Student: What chemical problem does this site on the target pose?

Tutor: It mixes grease with charge. The target is a YlbF family regulator from Bacillota, and the site is mostly helical. Oily target residues such as Leu15, Met41, Met88, Phe95 and Ile99 sit among acids such as Glu28, Glu29, Glu46 and Asp53, with basic Arg9 and Arg92 close by. A binder has to bury the oily part while putting suitable partners beside the charges.

Student: Here are the two chains, each numbered along its own sequence.

Target: MKDVFEKTRELGQALLESEAYQNMKAAEEKAYRNAEAADAMGKYLELRNDIQDMLASDNPDSAALKSMSDELDSLQEKLNMIEDVAAMTEARSAFSNLIAQVNQVLQFMISGKITDDEPSGCGGGCSSCGGGCRHVH

Starting binder: SSSRRRRRRLSRRARFVLFTALQLLEDTLASSPSLAPLVIYINIRMPEDLPKEDREEILRQVRRLAKEYGDPDVDEIFREFQ

Structure prediction before any mutation:
């Protein structure tokens, strides 16, 4: 267990040094410097906490909860429209994909199975259609 | 009832740090839950200029989300990465 945790820490350090992580942190800093983005993220968290407090209260108001949930959805849509938030989300997705790739490698090593089919999967279908392997859409 | 009272008012920077930490942890839990301890390790790396109470609140919320998965190693990870 101790040796596994030491290797996990080494993996964590390698992830921290990755380009995907650095890009995510840079996009986060840019979003933080955008006052509109930072304010909207803060309001989102406060409303989320208010909803949790209402759910935990002695007599939750169902109409108020619905109104708060609708407002939370509105805030989420507003956040998604802010360019710096969208860029941050894209950079986070890239880093999350790196995490998913690490997980796929670990799953392969533990199970002994390859999850990406090299010859028979997507390539055969795309070639058959004539539109080729170019995914236009 | 006290349900309307806010528990802790985080600074503007601490709220941002919490938002980004929770977003990454939620992404990880959805796609690669076995790696949640690793992502928690990454998320614990907070700016040193945050007030101590803000850092503690961020850790509380991150730990709460992580414990919903029932992973016993999460607490050990938090202890090792202070």
């Amino acid at each position: 267990m101790k040796d596994v945790f030491e290797k996990t820490r080494e993996l964590g350090q390698a992830l921290l040094e990755s380009e995907a992580y650095q890009n995510m942190k840079a996009a986060e800093e840019k979003a933080y410097r955008n006052a509109e983005a930072a304010d909207a993220m803060g309001k989102y968290l406060e409303l989320r906490n208010d909803i949790q407090d209402m759910l935990a209260s002695d007599n939750p108001d169902s109409a108020a909860l619905k109104s708060m949930s609708d407002e939370l959805d509105s805030l989420q849509e507003k956040l998604n429209m802010i360019e710096d938030v969208a860029a941050m989300t894209e950079a986070r997705s890239a880093f999350s994909n790196l995490i998913a790739q690490v997980n796929q490698v670990l799953q392969f090593m533990i199970s002994g199975k390859i999850t990406d089919d090299e010859p028979s999967g997507c390539g055969g279908g795309c070639s058959s259609c004539g539109g080729g392997c170019r995914h236009v859409h | 009832s006290s349900s309307r009272r806010r528990r802790r008012r985080l600074s503007r920077r601490a709220r941002f740090v919490l938002f980004t930490a929770l977003q990454l942890l939620e992404d990880t839990l959805a796609s690669s839950p076995s790696l949640a301890p690793l992502v928690i390790y990454i998320n614990i790396r907070m700016p040193e200029d945050l007030p101590k109470e803000d850092r503690e609140e961020i850790l509380r919320q991150v730990r709460r989300l992580a414990k919903e998965y029932g992973d016993p190693d999460v607490d050990e990870i938090f202890r090792e990465f202070q």

How do we know what a mutation does?

Tutor: We only have predictions: structures and outcomes alike are computed, and nothing has been measured at the bench. The starting binder is our first template, and a design replaces it only by ranking better. Helix 1 of the binder supplies most of the contacts, helix 2 adds more, and helix 4 touches the edge.

Student: Then take Asp27→Asn on helix 1, together with Glu76→Ser on helix 4. What happens?

Tutor: The design ranks far worse, so the template stays. In the template, binder Asp27 forms a salt bridge with target Arg92, while Glu76 only grazes target Phe5. Asparagine is neutral and cannot keep that salt bridge. But the model finds no pose it trusts for the new design, so the contacts cannot settle what goes wrong.

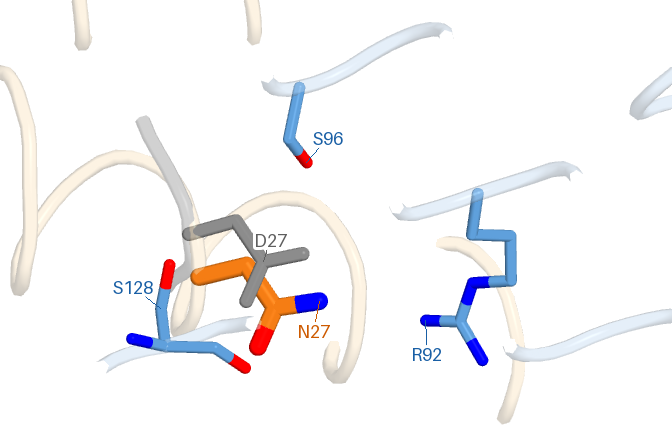
Asp27→Asn on the binder, old side chain gray and new one orange, near target residues Arg92 and Ser96 in blue. The close-ups each come from a single predicted structure, whose polar contacts are dashed; the text goes by what most predictions agree on, which may be fewer bonds.

Student: What about Arg12→Glu and Arg15→Phe, both on helix 1?

Tutor: Predicted binding is weaker, and the template is kept. Arg12 lies against target Tyr32, and Glu12 hardly reaches it. Arg15 packs on Gly42 and pairs with Glu46, whereas Phe15 rests on Leu45 instead. The lost cover over Tyr32 may matter, though the two mutations are not separated.

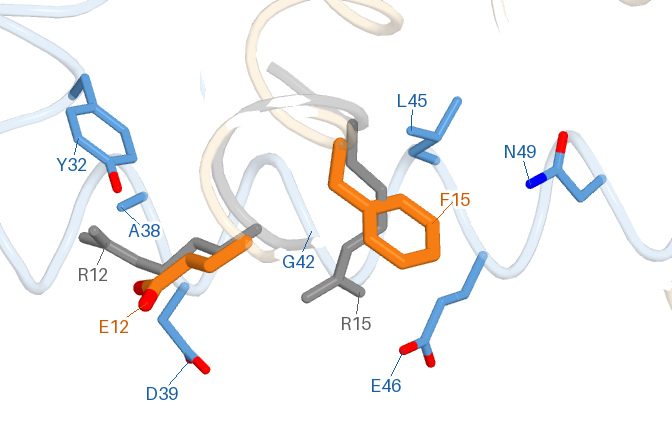
Arg12→Glu and Arg15→Phe on the binder, near target residues Tyr32, Leu45 and Glu46.

Student: Suppose position 15 is trimmed instead, Arg15→Ala, with Tyr41→Phe on helix 2.

Tutor: The ranking is about the same, which is not enough to replace the template. Ala15 gives up the salt bridge with Glu46 and only brushes Leu45. Phe41 loses the packing on target Gly12 and lies loosely near Arg9. The model seems to tolerate both losses, so neither contact looks indispensable here.

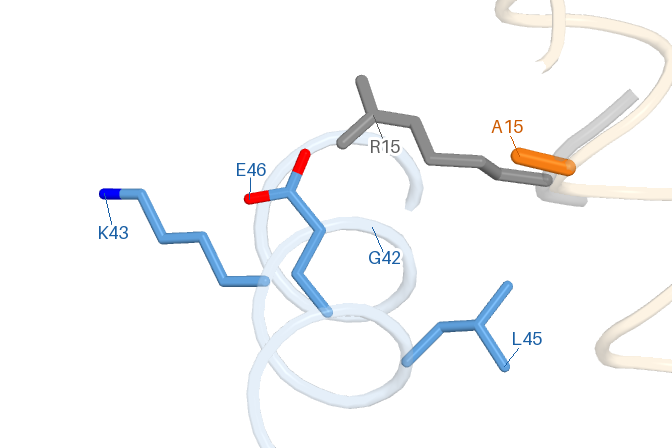
Arg15→Ala on the binder, near target residues Gly42, Leu45 and Glu46.

Student: Next, Phe16→Leu in the middle of helix 1, plus Arg45→Leu in the loop after helix 2?

Tutor: This one ranks worse and is dropped. Phe16 packs on target Glu28, Ala31, Tyr32, Met41 and Met88; Leu16 keeps all of these but Ala31. Leu45 actually gains oily contacts, adding Tyr21 and Phe95 to Leu16 of the target. The whole pose shifts, however, and Arg15 loses its salt bridge with Glu46. Leucine's smaller, non-aromatic side chain may fill the pocket less well, but the paired change clouds that reading.

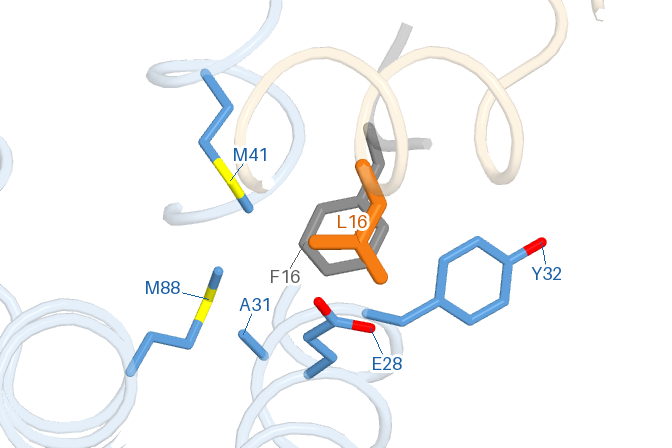
Phe16→Leu on the binder, near target residues Glu28, Ala31, Tyr32, Met41 and Met88.

Student: And Leu18→Val on helix 1 with Phe81→Leu on helix 4?

Tutor: Predicted binding is essentially unchanged, and the template stays. Val18 still packs on target Leu45, as Leu18 does. Leu81 settles on Thr8, where Phe81 only skims Arg9. Both swaps keep an oily side chain, which probably explains the small effect.

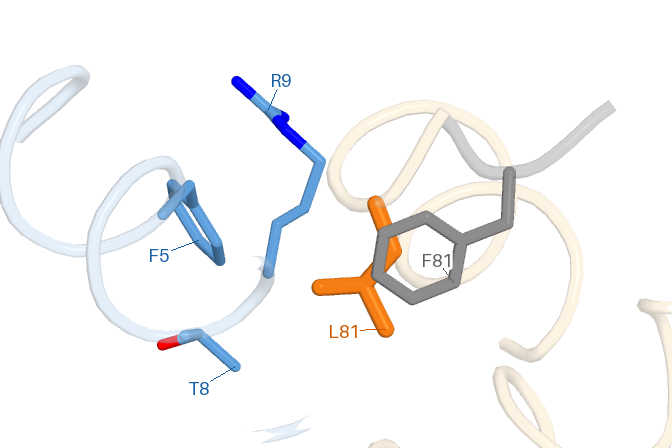
Phe81→Leu on the binder, near target residues Phe5, Thr8 and Arg9.

Student: Now Ile42→Leu on helix 2 and Ile77→Gln on helix 4.

Tutor: No real difference in rank, so nothing is carried forward. Leu42 still packs on target Leu15, Leu16 and Phe95, trading Tyr21 for Gly12. Gln77 lets go of Phe5. Leucine and isoleucine are alike in size and oiliness, which fits the result at 42; the loss at 77 appears to cost little in this pairing.

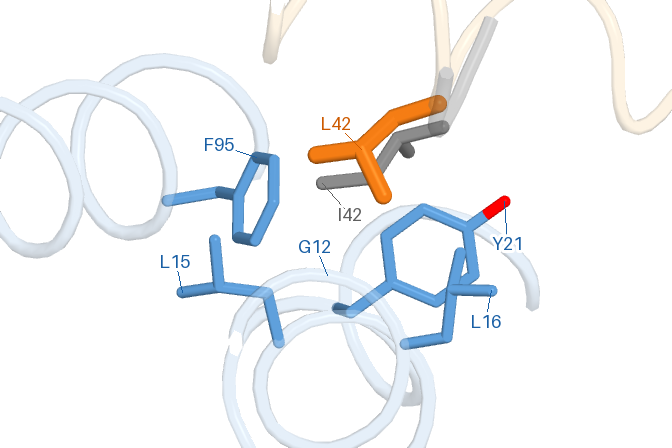
Ile42→Leu on the binder, near target residues Gly12, Leu15, Leu16, Tyr21 and Phe95.

Student: How does Leu22→Phe on helix 1 fare, with Ser32→Lys in the loop between helices 1 and 2?

Tutor: It ranks worse, and the template survives. Phe22 packs on target Leu45, a firmer contact than Leu22 makes. Ser32, though, packs on Asn103, and Lys32 has no lasting partner. Leu35 of the binder also loses its packing on Val102. The weakened contact near Asn103 is a plausible cause, not a proven one.

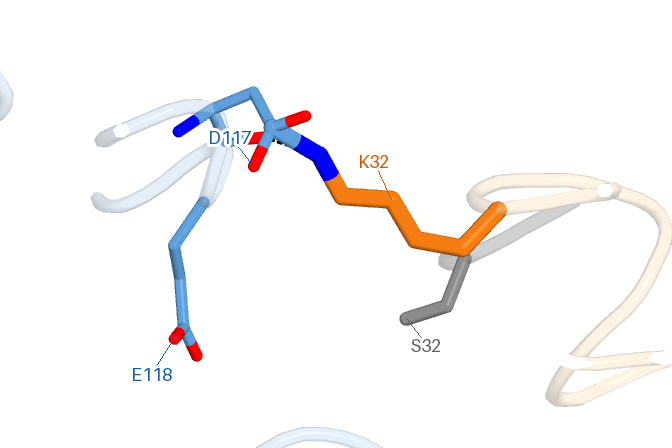
Ser32→Lys on the binder, near target residues Asp117 and Glu118.

Student: Try Phe16→Ile and Asp27→Leu, both on helix 1.

Tutor: Far worse in the ranking, so the template is untouched. Again no trustworthy pose emerges, and there are no new contacts to read. Isoleucine lacks the ring that Phe16 lays among Tyr32, Met41 and Met88, and leucine cannot pair with Arg92. Either change could contribute.

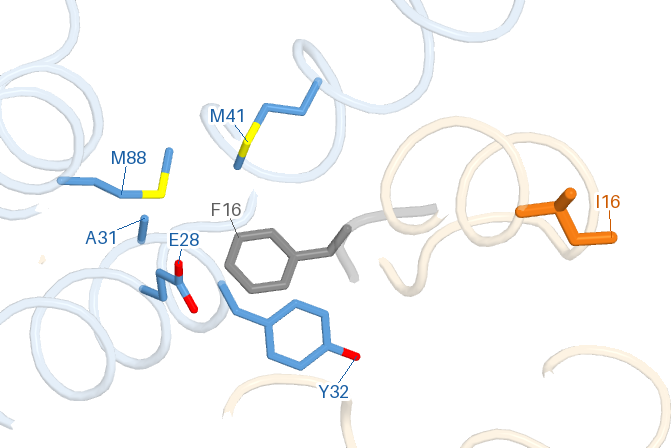
Phe16→Ile on the binder, near target residues Ala31, Tyr32, Met41 and Met88.

Student: What if Arg15 becomes lysine, Arg15→Lys, while Ser34→Gly changes helix 2?

Tutor: Predicted binding is stronger, and this design becomes the template. Lys15 keeps the positive charge and the salt bridge with target Glu46, and packs on Leu45 as well. Gly34 gives up Ser34's hydrogen bond to Asn103, so the gain comes despite a lost contact. Lysine's charge suits the acid at 46, but the pair cannot tell us which mutation helps.

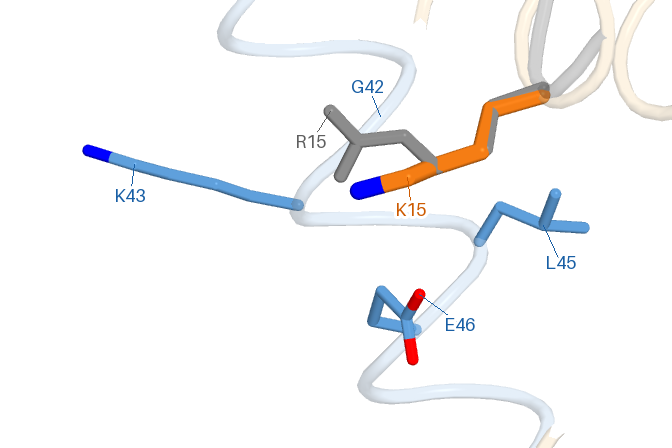
Arg15→Lys on the binder, near target residues Gly42, Leu45 and Glu46.

Student: From that new template, consider Asp27→His and Tyr41→Gln.

Tutor: The design ranks far worse and is set aside. The template has Asp27 paired with target Arg92 and Tyr41 packed on Arg9 and Gly12. With no reliable pose for the mutant, neither loss can be singled out. Glutamine does lack the aromatic face of tyrosine.

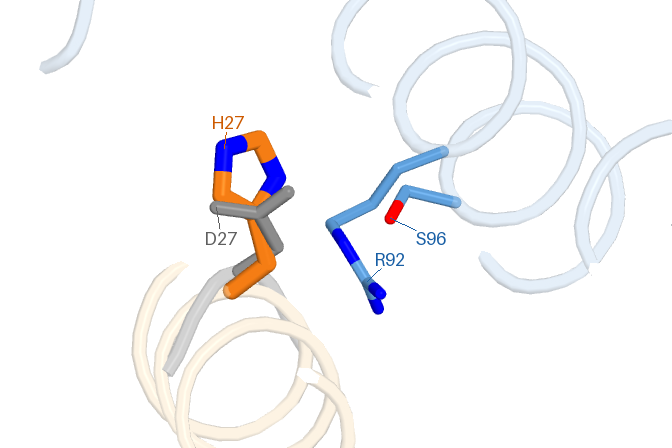
Asp27→His on the binder, near target residues Arg92 and Ser96.

Student: And Arg13→Glu on helix 1, with Tyr41→Phe again?

Tutor: Predicted binding is weaker, so the template holds. Arg13 forms a salt bridge with target Glu29 and packs on Tyr32; Glu13 keeps only the packing. Phe41 barely meets Arg9, while Asp27 gains a hydrogen bond to Ser96. Placing an acid near Glu29 is a likely cost, especially as Tyr41→Phe made little difference in its earlier pairing.

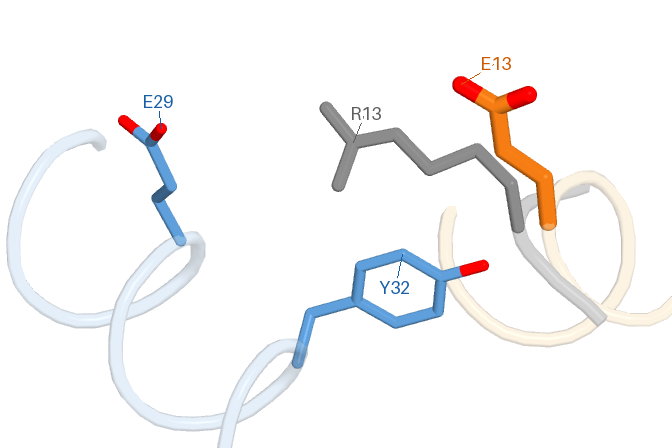
Arg13→Glu on the binder, near target residues Glu29 and Tyr32.

Student: Next come Thr20→Asn on helix 1 and Asp71→Val in a loop.

Tutor: This ranks better and is the new template. Asn20 keeps Thr20's packing on target Glu28 and Met88 and adds a hydrogen bond to Arg92, although Gln23 loses its own bond to that arginine. Phe81 also comes to pack on Phe5. Asparagine's polar side chain suits this mixed spot, which may help. Position 71 touches nothing before or after, so any effect it has is not explained by contacts.

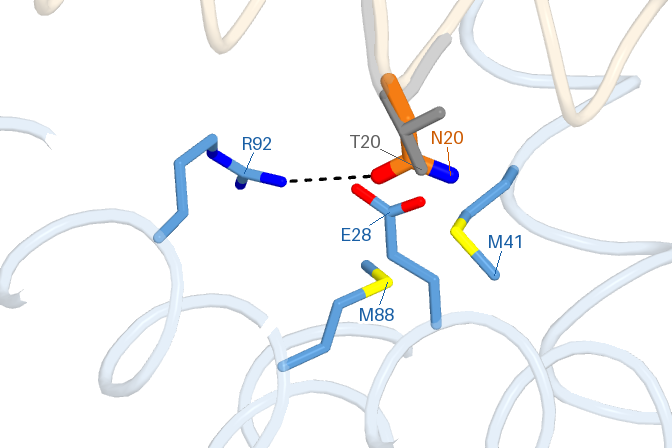
Thr20→Asn on the binder, near target residues Glu28, Met88 and Arg92.

Student: Would Asn20→Trp work there, alongside Arg12→Leu?

Tutor: It ranks worse, and the template remains. Trp20 leaves target Glu28 and Met88 for Met24, Arg92 and Phe95, and the hydrogen bond to Arg92 goes. Leu12 packs on Ala38 in place of Arg12's hydrogen bond to the backbone of Ala35. Elsewhere Ser32 gains a hydrogen bond to Asn103, but Lys15 loses its salt bridge and Leu18 its hold on Leu45. Tryptophan's bulk may disturb its neighbors, though leucine came with it.

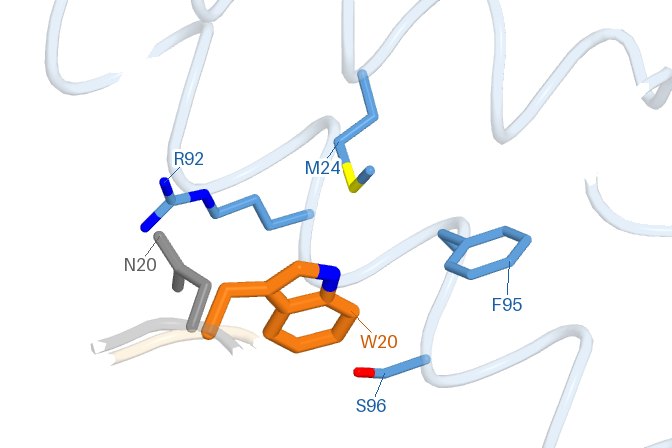
Asn20→Trp on the binder, near target residues Met24, Arg92 and Phe95.

Student: Back to position 27, with Asp27→Ala, plus Arg64→Met on helix 3.

Tutor: The rank hardly moves, so the template stays. Ala27 loses the salt bridge and only brushes target Arg92 and Ser96. Met64 drops a faint touch on Gln52. Losing the charge at 27 is therefore not enough by itself to explain the collapses seen with asparagine, leucine and histidine, and the contacts leave that contrast open.

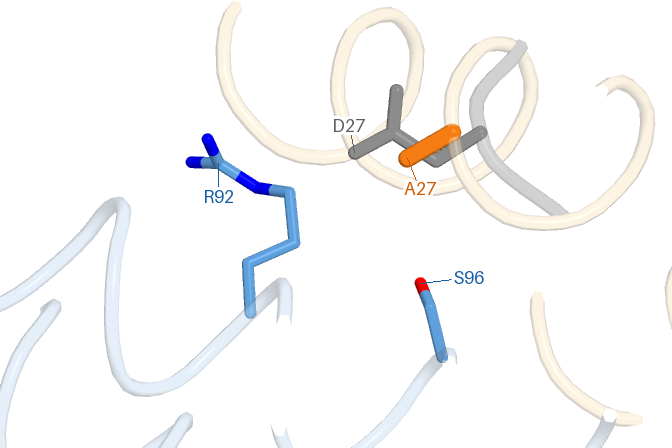
Asp27→Ala on the binder, near target residues Arg92 and Ser96.

Student: What do Arg12→Val and Thr28→His do, at opposite ends of helix 1?

Tutor: Predicted binding is stronger, and the template changes to this design. Val12 swaps the hydrogen bond to Ala35 for packing on target Tyr32 and Ala38. His28 keeps Thr28's contact with Ile99, adds Ala100 and Ser96, and hydrogen-bonds to Ser96. Phe16 reaches Ala37 and Ala38, while Arg13 and Lys15 lose their salt bridges. Histidine, both polar and aromatic, plausibly suits its mixed surroundings, but credit stays shared.

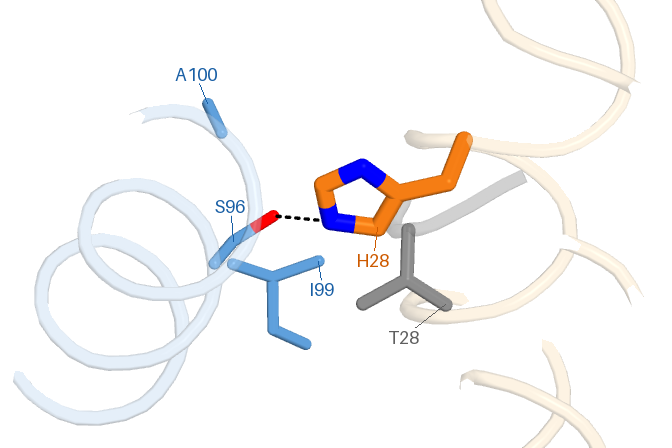
Thr28→His on the binder, near target residues Ser96, Ile99 and Ala100.

Student: Now two acids replace aromatics: Phe16→Asp on helix 1 and Phe81→Asp on helix 4.

Tutor: The design ranks far worse and is rejected. Asp16 keeps contacts with target Glu28, Tyr32 and Met41 but loses Ala31, Ala37, Ala38 and Met88. Asp81 abandons Phe5, Thr8 and Arg9. A charged side chain at 16 sits poorly among oily residues and close to the like charge of Glu28, a probable reason, though the loss at 81 may add to it.

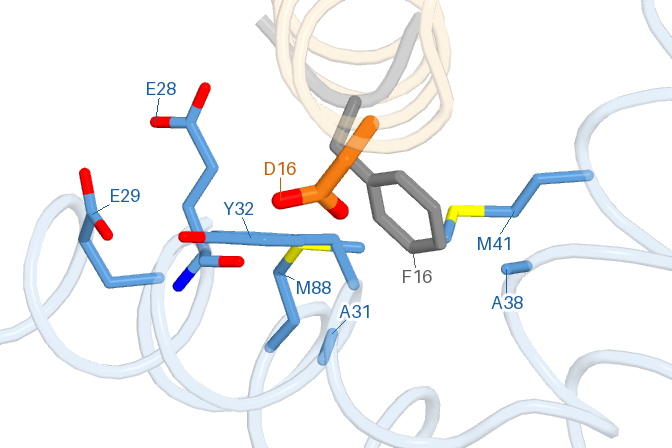
Phe16→Asp on the binder, near target residues Glu28, Ala31, Tyr32, Met41 and Met88.

Student: And Tyr41→Phe once more, this time with Arg55→Gln on helix 3?

Tutor: About level with the template, which therefore stays. Phe41 still packs on target Arg9 and Gly12 and adds Leu16, but Tyr41's hydrogen bond to Gln13 is lost. Position 55 has no steady contact either way. Keeping the aromatic ring probably keeps most of what this position offers.

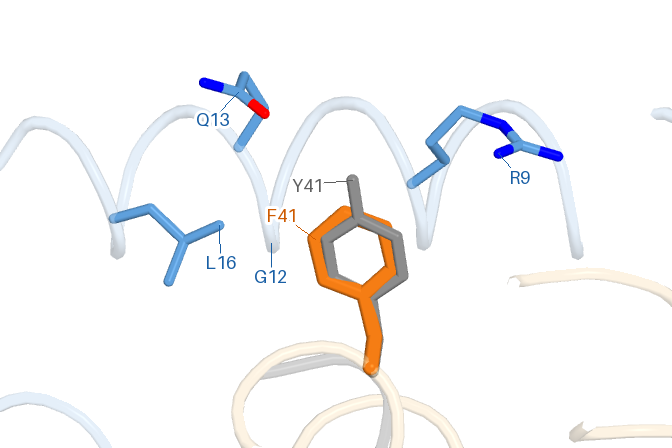
Tyr41→Phe on the binder, near target residues Arg9, Gly12, Gln13 and Leu16.

Student: Which design stands at the end?

Tutor: The one that introduced Val12 and His28, which also carries Lys15, Asn20, Gly34 and Val71. It ranks far better than the starting binder, and its predicted interface is confident.

Final binder: SSSRRRRRRLSVRAKFVLFNALQLLEDHLASSPGLAPLVIYINIRMPEDLPKEDREEILRQVRRLAKEYGVPDVDEIFREFQ

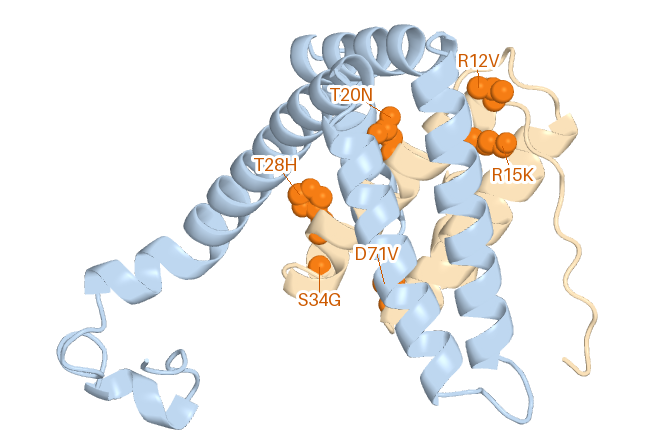
The whole final complex, target pale blue and binder pale orange, with side chains that differ from the start as orange spheres.

Student: So what does this target want from a binder?

Tutor: The predictions favor an oily, aromatic core on helix 1. Phe16 is the clearest case: leucine, isoleucine and aspartate there all belong to designs that rank worse, though always with a partner mutation. On helix 2, position 42 should stay oily, and 41 seems to accept tyrosine or phenylalanine.

Around that core, the predictions favor matching each neighbor. Position 20 does better with a modest polar side chain than with tryptophan, and histidine at 28 looks promising beside Ser96 and Ile99. At 12, small, oily valine appears in a better design, while glutamate and leucine appear in worse ones. At 15, lysine appears in a better design, alanine changes little and phenylalanine accompanies a loss, so a positive charge is a mild preference.

Avoid adding acids near Glu28 and Glu29, as at positions 16 and 13. Treat 27 with care: aspartate is the safe choice, alanine seems tolerated, and the other replacements come with collapse for reasons the contacts do not show. Since every design paired two mutations, these remain leads to test one at a time.